Biochemist: The target is a Regulator of ribonuclease activity B domain-containing protein from Gammaproteobacteria: MNWPNDSDGDVLRRLEESDFDFSKNYDVDFNIDFNNWPPSQEAIEILNKEYGGVEVYDPEDEYEGYLMFKINSLITYNLVVDTQSRVSILMKPYGGTCETWGVLH

The starting nanobody, numbered sequentially along its chain, is: QVQLVESGGGLVQAGGSLRLSCAASGFTFSTAVMAWFRRAPGKEREFVAYILLARNRTEYTDSVKGRFTISRDHAKNTVSLQMNSLRPEDTAVYYCAKALFDGVLLFEYWGQGTRVTVSA

Co-folded model of the target and the binder:
Amino acid sequence: MNWPNDSDGDVLRRLEESDFDFSKNYDVDFNIDFNNWPPSQEAIEILNKEYGGVEVYDPEDEYEGYLMFKINSLITYNLVVDTQSRVSILMKPYGGTCETWGVLH
Amino acid sequence: QVQLVESGGGLVQAGGSLRLSCAASGFTFSTAVMAWFRRAPGKEREFVAYILLARNRTEYTDSVKGRFTISRDHAKNTVSLQMNSLRPEDTAVYYCAKALFDGVLLFEYWGQGTRVTVSA
Repeated sequence: MNWPNDSDGDVLRRLEESDFDFSKNYDVDFNIDFNNWPPSQEAIEILNKEYGGVEVYDPEDEYEGYLMFKINSLITYNLVVDTQSRVSILMKPYGGTCETWGVLH
Repeated sequence: QVQLVESGGGLVQAGGSLRLSCAASGFTFSTAVMAWFRRAPGKEREFVAYILLARNRTEYTDSVKGRFTISRDHAKNTVSLQMNSLRPEDTAVYYCAKALFDGVLLFEYWGQGTRVTVSA
């Protein structure tokens, strides 16, 4: 596989090198960070309408708050990049950015 | 060089408590994903708990929820596992692990393990 030379491609390349099973569906987490906490109710409603299952992680100690939702899917470069880009566009008016994803399940 | 050193294992009676510690070095601690796994005699290594150090997020395997707590100390670069209400089936060698990347549960760095024995 020829993964792109960016941060998302690097993760996928290392997953391939570690015999990650790309044939299975995973719950892929997408995280949204905000300039100011909490995000508006409108921001949360927009995310829920499009993706569903939005979870709210409030600030604690030195940890900033964030939103998260999951997509159950095969893991592909296009999934992770297009989702981060789409969510960032949607959340920009609310000070939100989606720049990280994970497979934590 | 990533180094993970577990401590705090021992013999404890059922219903008792034990606290494991993992001293970590050789990587950026504050953004890491770290975990505890265990291997019971004759079984494969199994997931116990993980912590996303950058995002204050933890998860546990079902059999330990409500009894075990994973925590961290940024000043000491340590991750701990507080184990309460211990049962004989918790008997295992407990391993500290670090994920390869900060957002994916792919654990490639392992400590040497610390033995926990829970007597009836």

Structural biologist: All structures and binding changes here are computed predictions, unconfirmed by measurement.

Biochemist: What does F107->Y in the binder's CDR3 do?

Structural biologist: It is predicted to be tolerated, without gain, so the starting design remains our template. Phenylalanine has no steady target contact, and tyrosine only grazes target L104.

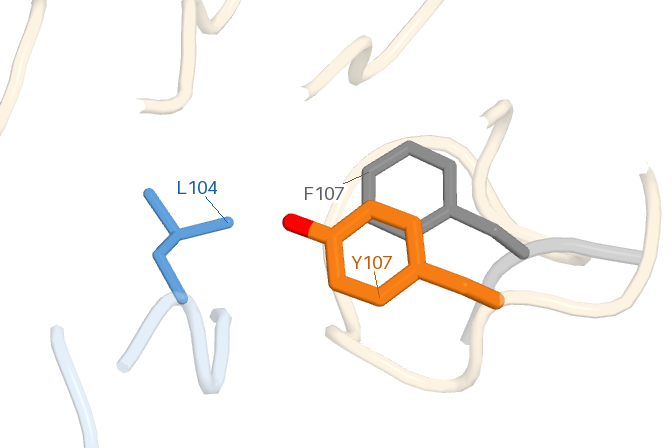
F107->Y near target L104, with the old side chain gray, the new one orange and target residues blue. In every panel, a dashed line is a polar contact in that particular model; only those that persist from model to model count as bonds in the text.

Biochemist: And Y50->M, R55->F and N56->I in CDR2?

Structural biologist: The calculation strongly disfavors them. In the template, Y50 hydrogen-bonds to target L104's backbone, R55 forms a salt bridge with target D33, and N56 hydrogen-bonds to target E60. Hydrophobic replacements cannot make those bonds, a plausible cause, though no reliable pose emerges.

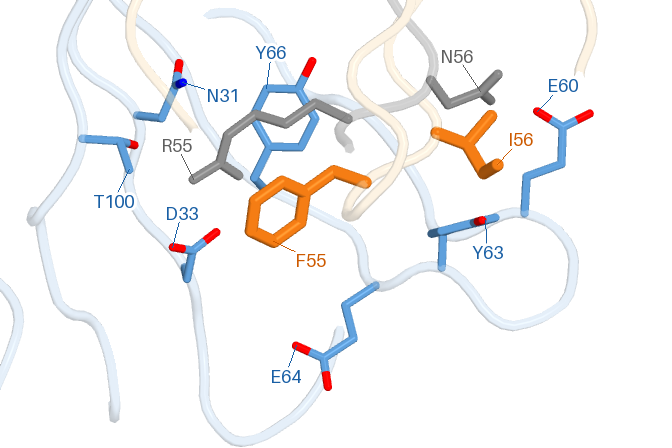
R55->F and N56->I near target D33, E60 and Y63.

Biochemist: What about M34->L in CDR1, with R55->Y and L105->R?

Structural biologist: Predicted binding is weaker, and the binder's placement is uncertain. M34 has no steady contact to lose, but tyrosine lacks R55's charge, and arginine replaces a leucine resting against target L104. Either could hurt.

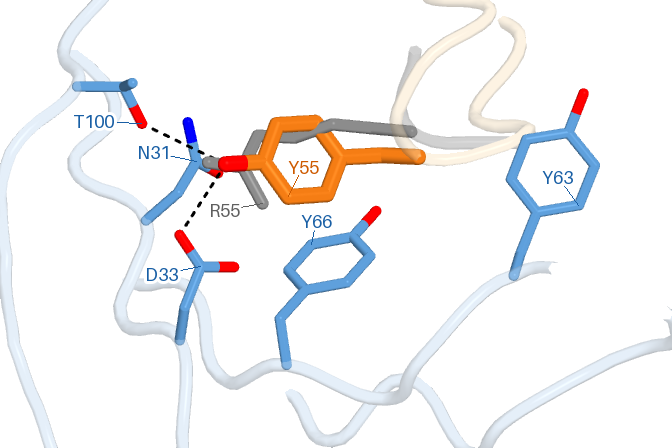
R55->Y near target N31, D33 and Y66.

Biochemist: How do N56->G, V104->I and L106->Y fare?

Structural biologist: They score below the template. Glycine removes the side chain touching target E60 and Y63, while the CDR3 mutations add bulk near target helix residue L15. Without a dependable pose, the cause stays open.

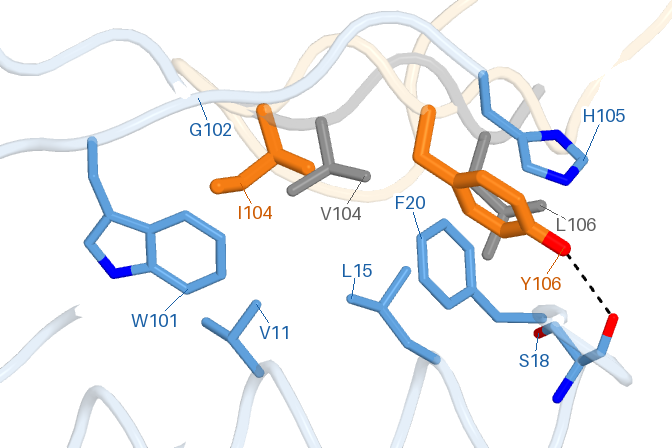
L106->Y and V104->I near target L15, S18 and F20.

Biochemist: And G103->L alone?

Structural biologist: Predicted binding is essentially unchanged, and the template stays. Both residues pair with target V103 through the backbone, which needs no particular side chain.

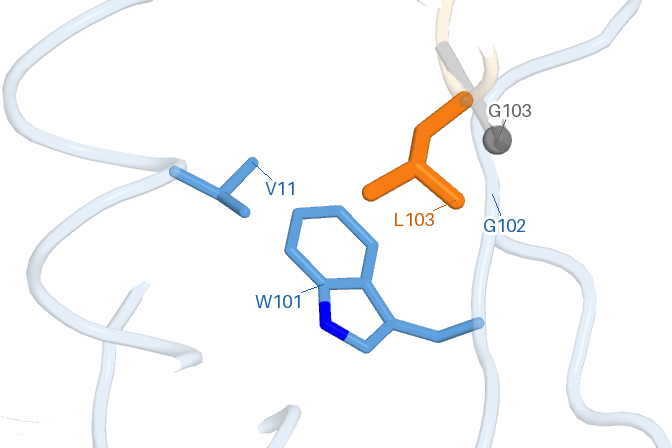
G103->L near target V11, W101 and G102.

Biochemist: What does V33->L in CDR1 do?

Structural biologist: It is predicted to strengthen binding, giving a new template. Valine has no steady contact, whereas the longer leucine reaches target loop residue L104. That hydrophobic contact probably helps, even as binder L52 loses it. Elsewhere, binder V104 gains target W101, and binder R57 leaves target Y57.

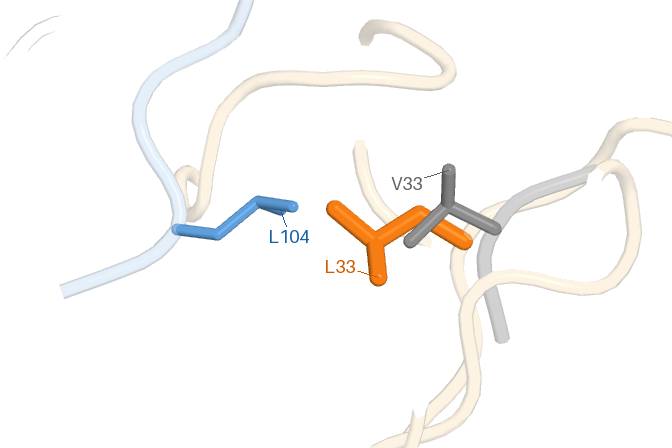
V33->L beside target L104.

Biochemist: Then L33->M, R57->V and V104->M?

Structural biologist: They score far below the template, with no trustworthy pose. Valine cannot keep R57's salt bridge to target D29. The flexible methionines may also fit less well than L33 against target L104, and V104 against target L15, F20 and W101.

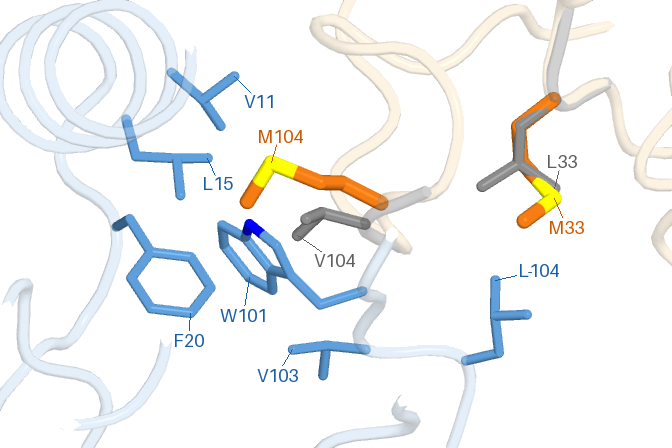
V104->M and L33->M, overlaid on the template's pose, near target L15, W101 and L104.

Biochemist: What about R55->E, N56->D and E108->R?

Structural biologist: These are predicted to be very damaging. The geometry is unresolved, but the new acids would plausibly be repelled by target D33 and E60. E108's hydrogen bond to target S18 is also at risk.

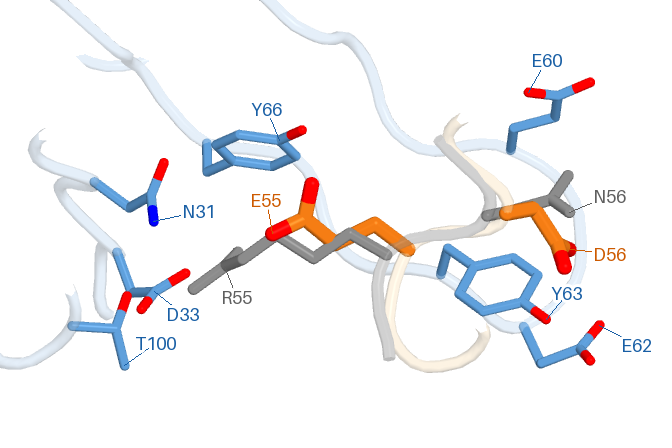
R55->E and N56->D, overlaid on the template's pose, near target D33, E60 and E62.

Biochemist: And Y50->V, A54->S and L105->G?

Structural biologist: The calculation strongly favors them, and all three enter the template. Valine gives up tyrosine's hydrogen bond but still touches target L104. Glycine keeps the backbone pairing with target V103, and serine, like alanine, only brushes target Y63. Less bulk around target L104 may let the surfaces settle together, since binder F47, L52 and R57 now meet target H105, L104 and Y57, respectively. No single mutation can take the credit.

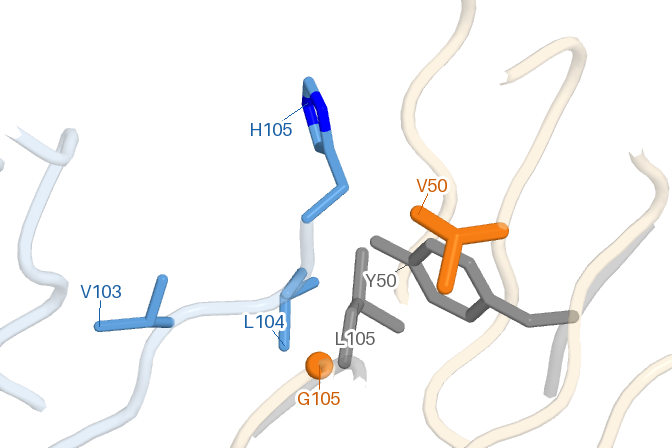
L105->G and Y50->V around target V103, L104 and H105.

Biochemist: How about V50->W, R55->I and N56->W?

Structural biologist: Predicted binding is much weaker, and no clear pose forms. Isoleucine cannot reproduce R55's bonds to target D33 and T100, and the tryptophans may crowd target L104 and Y63.

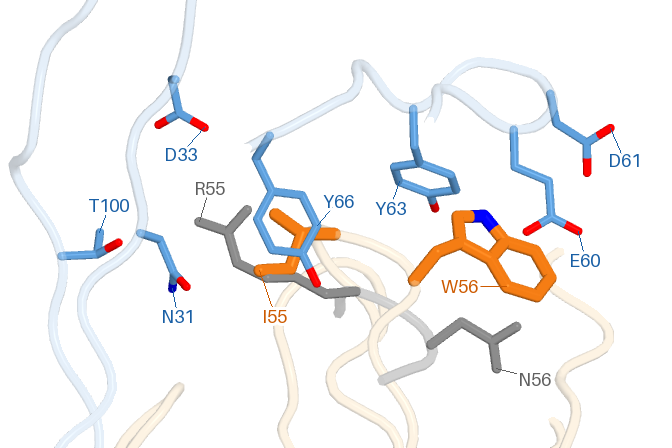
R55->I and N56->W near target D33, Y63 and T100.

Biochemist: And R55->F, V104->L and F107->Y?

Structural biologist: This design scores far below the template. F55 still lies against target Y66 but loses target N31, D33 and T100. The new leucine trades target F20 for G102, and Y107 hydrogen-bonds to target L104's backbone. Losing arginine's polar contacts seems the likeliest cost.

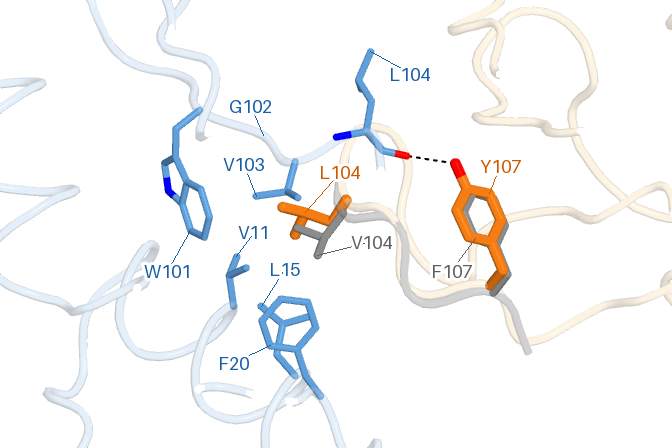
V104->L and F107->Y near target F20, W101 and L104.

Biochemist: What does R57->Y do by itself?

Structural biologist: It is predicted to weaken binding greatly. Binder R57 lies across the target's strands, forming a salt bridge with D29, hydrogen-bonding to N31 and touching Y57 and M68. Tyrosine keeps only the contact with target Y57, suggesting that a ring cannot replace this polar network.

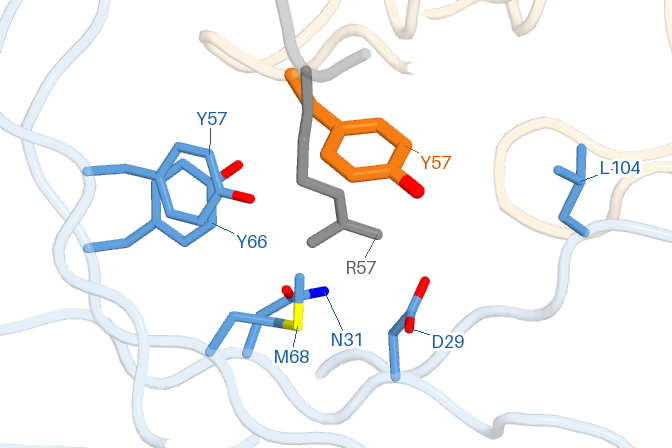
Binder R57->Y near target D29, N31, Y57 and M68.

Biochemist: What about G103->A, G105->E and L106->K?

Structural biologist: The calculation disfavors them. Both backbone bonds to target V103 survive, E105 adds packing against target V103 through H105, and K106 adds a hydrogen bond to target S18's backbone. These contacts do not explain the decline.

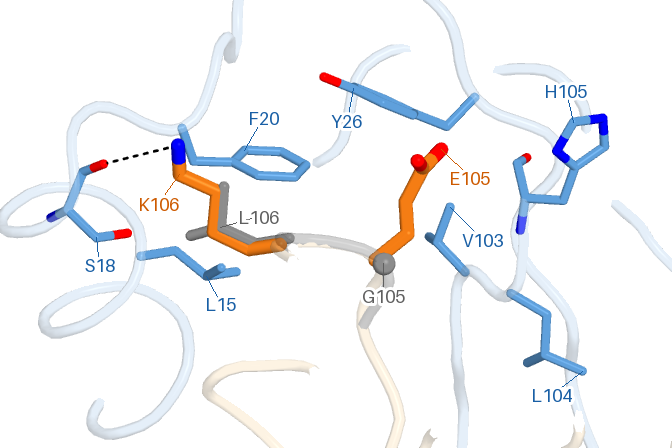
L106->K and G105->E near target S18, F20 and H105.

Biochemist: And F101->E, G103->D and F107->Y?

Structural biologist: Together they are predicted to be advantageous, and the template takes all three. E101 keeps phenylalanine's contacts with target helix residues R14 and L15, adding V11 and a salt bridge to R14. D103 preserves the backbone pairing, and Y107 bonds to target L104's backbone. The new polar contacts may outweigh binder H74's lost bond to target E62, though their shares are unknown.

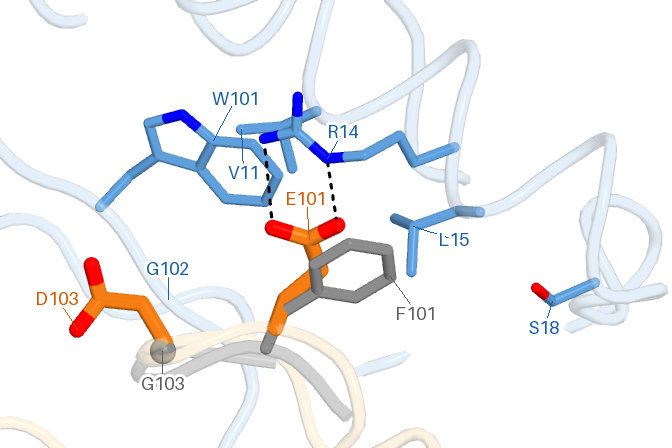
F101->E and G103->D near target V11, R14 and L15.

Biochemist: How does S54->T fare?

Structural biologist: It scores about level with the template, so serine stays. Either side chain only skims target Y63, apparently leaving the extra methyl little to do.

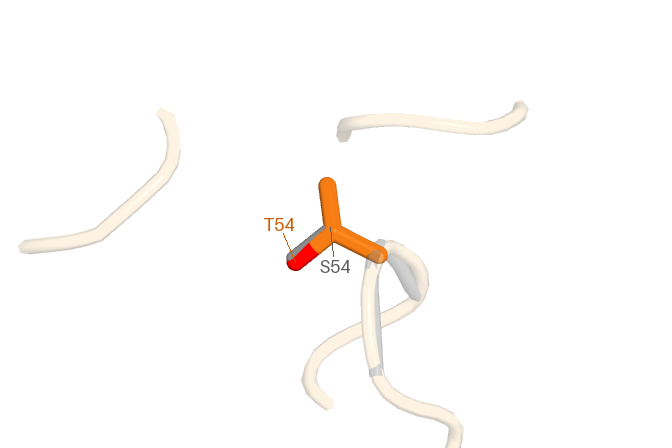
S54->T, with no target residue close enough to draw.

Biochemist: Then S54->M, R57->Y and E101->Q?

Structural biologist: Predicted binding is weaker. M54 remains peripheral. The tyrosine retains some packing and the glutamine hydrogen-bonds to target R14, but the salt bridges to target D29 and R14 both disappear, which probably matters.

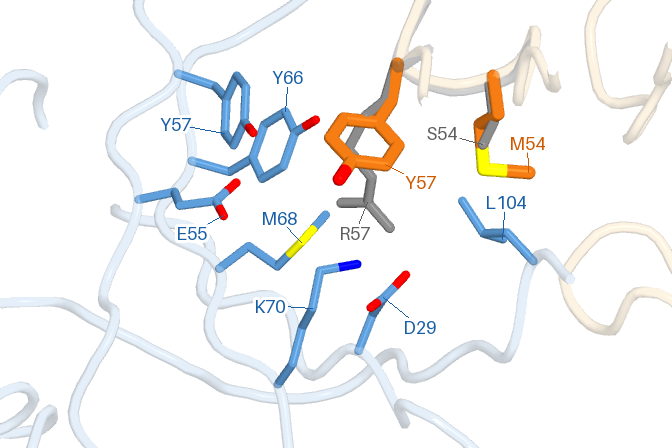
R57->Y and S54->M near target D29, Y57 and M68.

Biochemist: What about R57->Q, E59->A and E101->Y?

Structural biologist: They are predicted to be damaging. Q57 keeps hydrogen bonds to target N31 and Y66, and Y101 finds target E17, but salt bridges to target D29, K70 and R14 vanish. The pose shifts too, with binder L33, F47 and L52 losing their packing. Neutral hydrogen bonds seem insufficient replacements for the charge pairs.

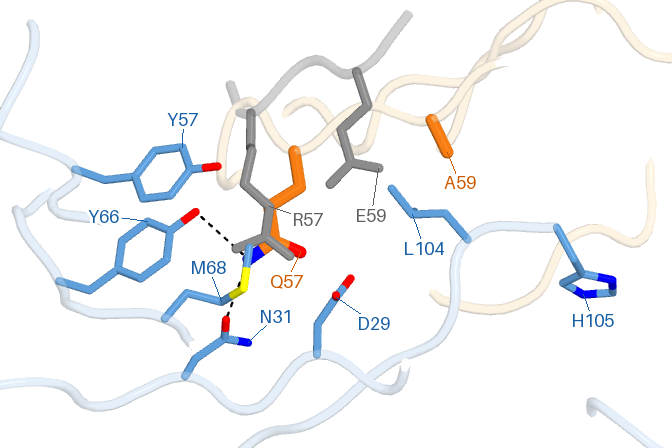
R57->Q and E59->A near target D29, N31 and H105.

Biochemist: And V50->T, R55->K and E108->Q?

Structural biologist: The design scores below the template. T50 still touches target L104, and Q108 gains a bond to target S18's backbone. Lysine keeps the salt bridge to target D33 but misses T100. Charge alone may not replace arginine, or polar threonine may suit its leucine neighbor poorly.

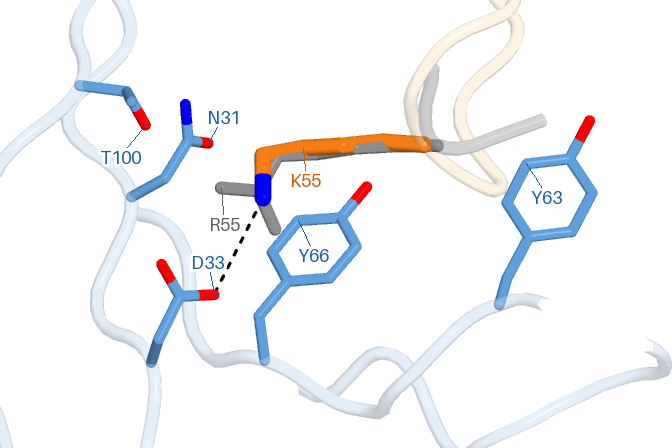
R55->K near target D33, Y66 and T100.

Biochemist: What do S54->R, V104->L and Y107->F do?

Structural biologist: They are predicted to weaken binding. R54 hardly reaches the target, the leucine again loses target F20 while gaining other contacts, and phenylalanine lacks the hydroxyl that bonds to target L104's backbone. Either loss could contribute.

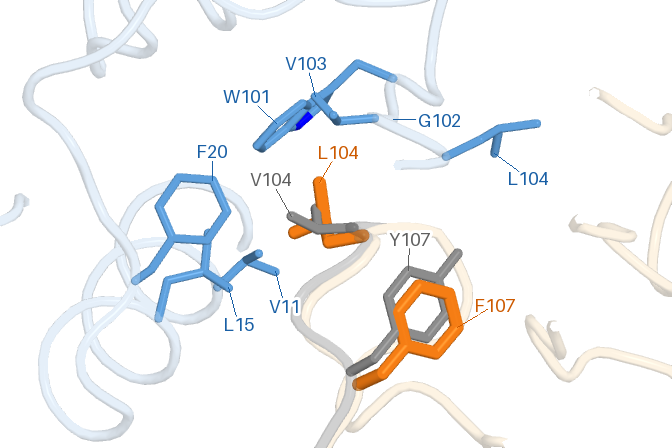
V104->L and Y107->F near target F20, W101 and L104.

Biochemist: Which design comes out best overall?

Structural biologist: The one carrying V33->L, Y50->V, A54->S, F101->E, G103->D, L105->G and F107->Y, with predicted binding far stronger than at the start: QVQLVESGGGLVQAGGSLRLSCAASGFTFSTALMAWFRRAPGKEREFVAVILLSRNRTEYTDSVKGRFTISRDHAKNTVSLQMNSLRPEDTAVYYCAKALEDDVGLYEYWGQGTRVTVSA

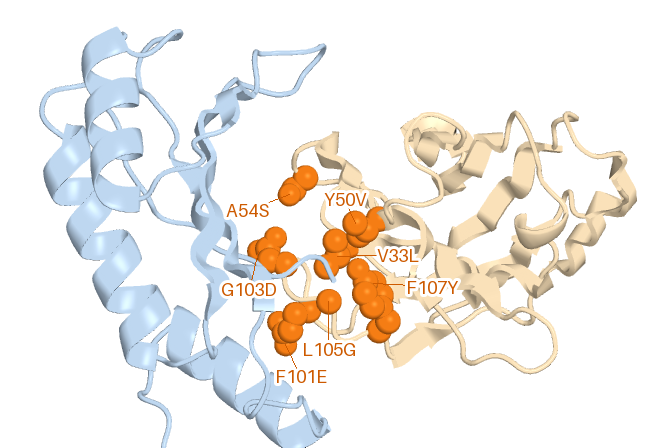
The final complex, with the target pale blue, the binder pale orange and mutated side chains as orange spheres.

Biochemist: So what does this target want from a binder?

Structural biologist: The predictions favor arginines at binder positions 55 and 57, facing target D33 and D29, with the cleanest evidence at 57. Binder E59 and E101 supply the opposite charge for target K70 and R14, while framework R72 pairs with target E62.

Around target L104, they favor moderate hydrophobic bulk: leucine at binder 33, and valine at 50 together with glycine at 105. Binder 103 and 105 hold target V103 through their backbones, binder V104 fits against target L15, F20 and W101, and Y107 adds a hydrogen bond, although it brings no gain alone in the starting design. Binder positions 54 and 103 allow some variation.

The calculation disfavors designs that replace either CDR2 arginine, give up salt bridges or enlarge binder V104, though most of those mutations appear only in combination.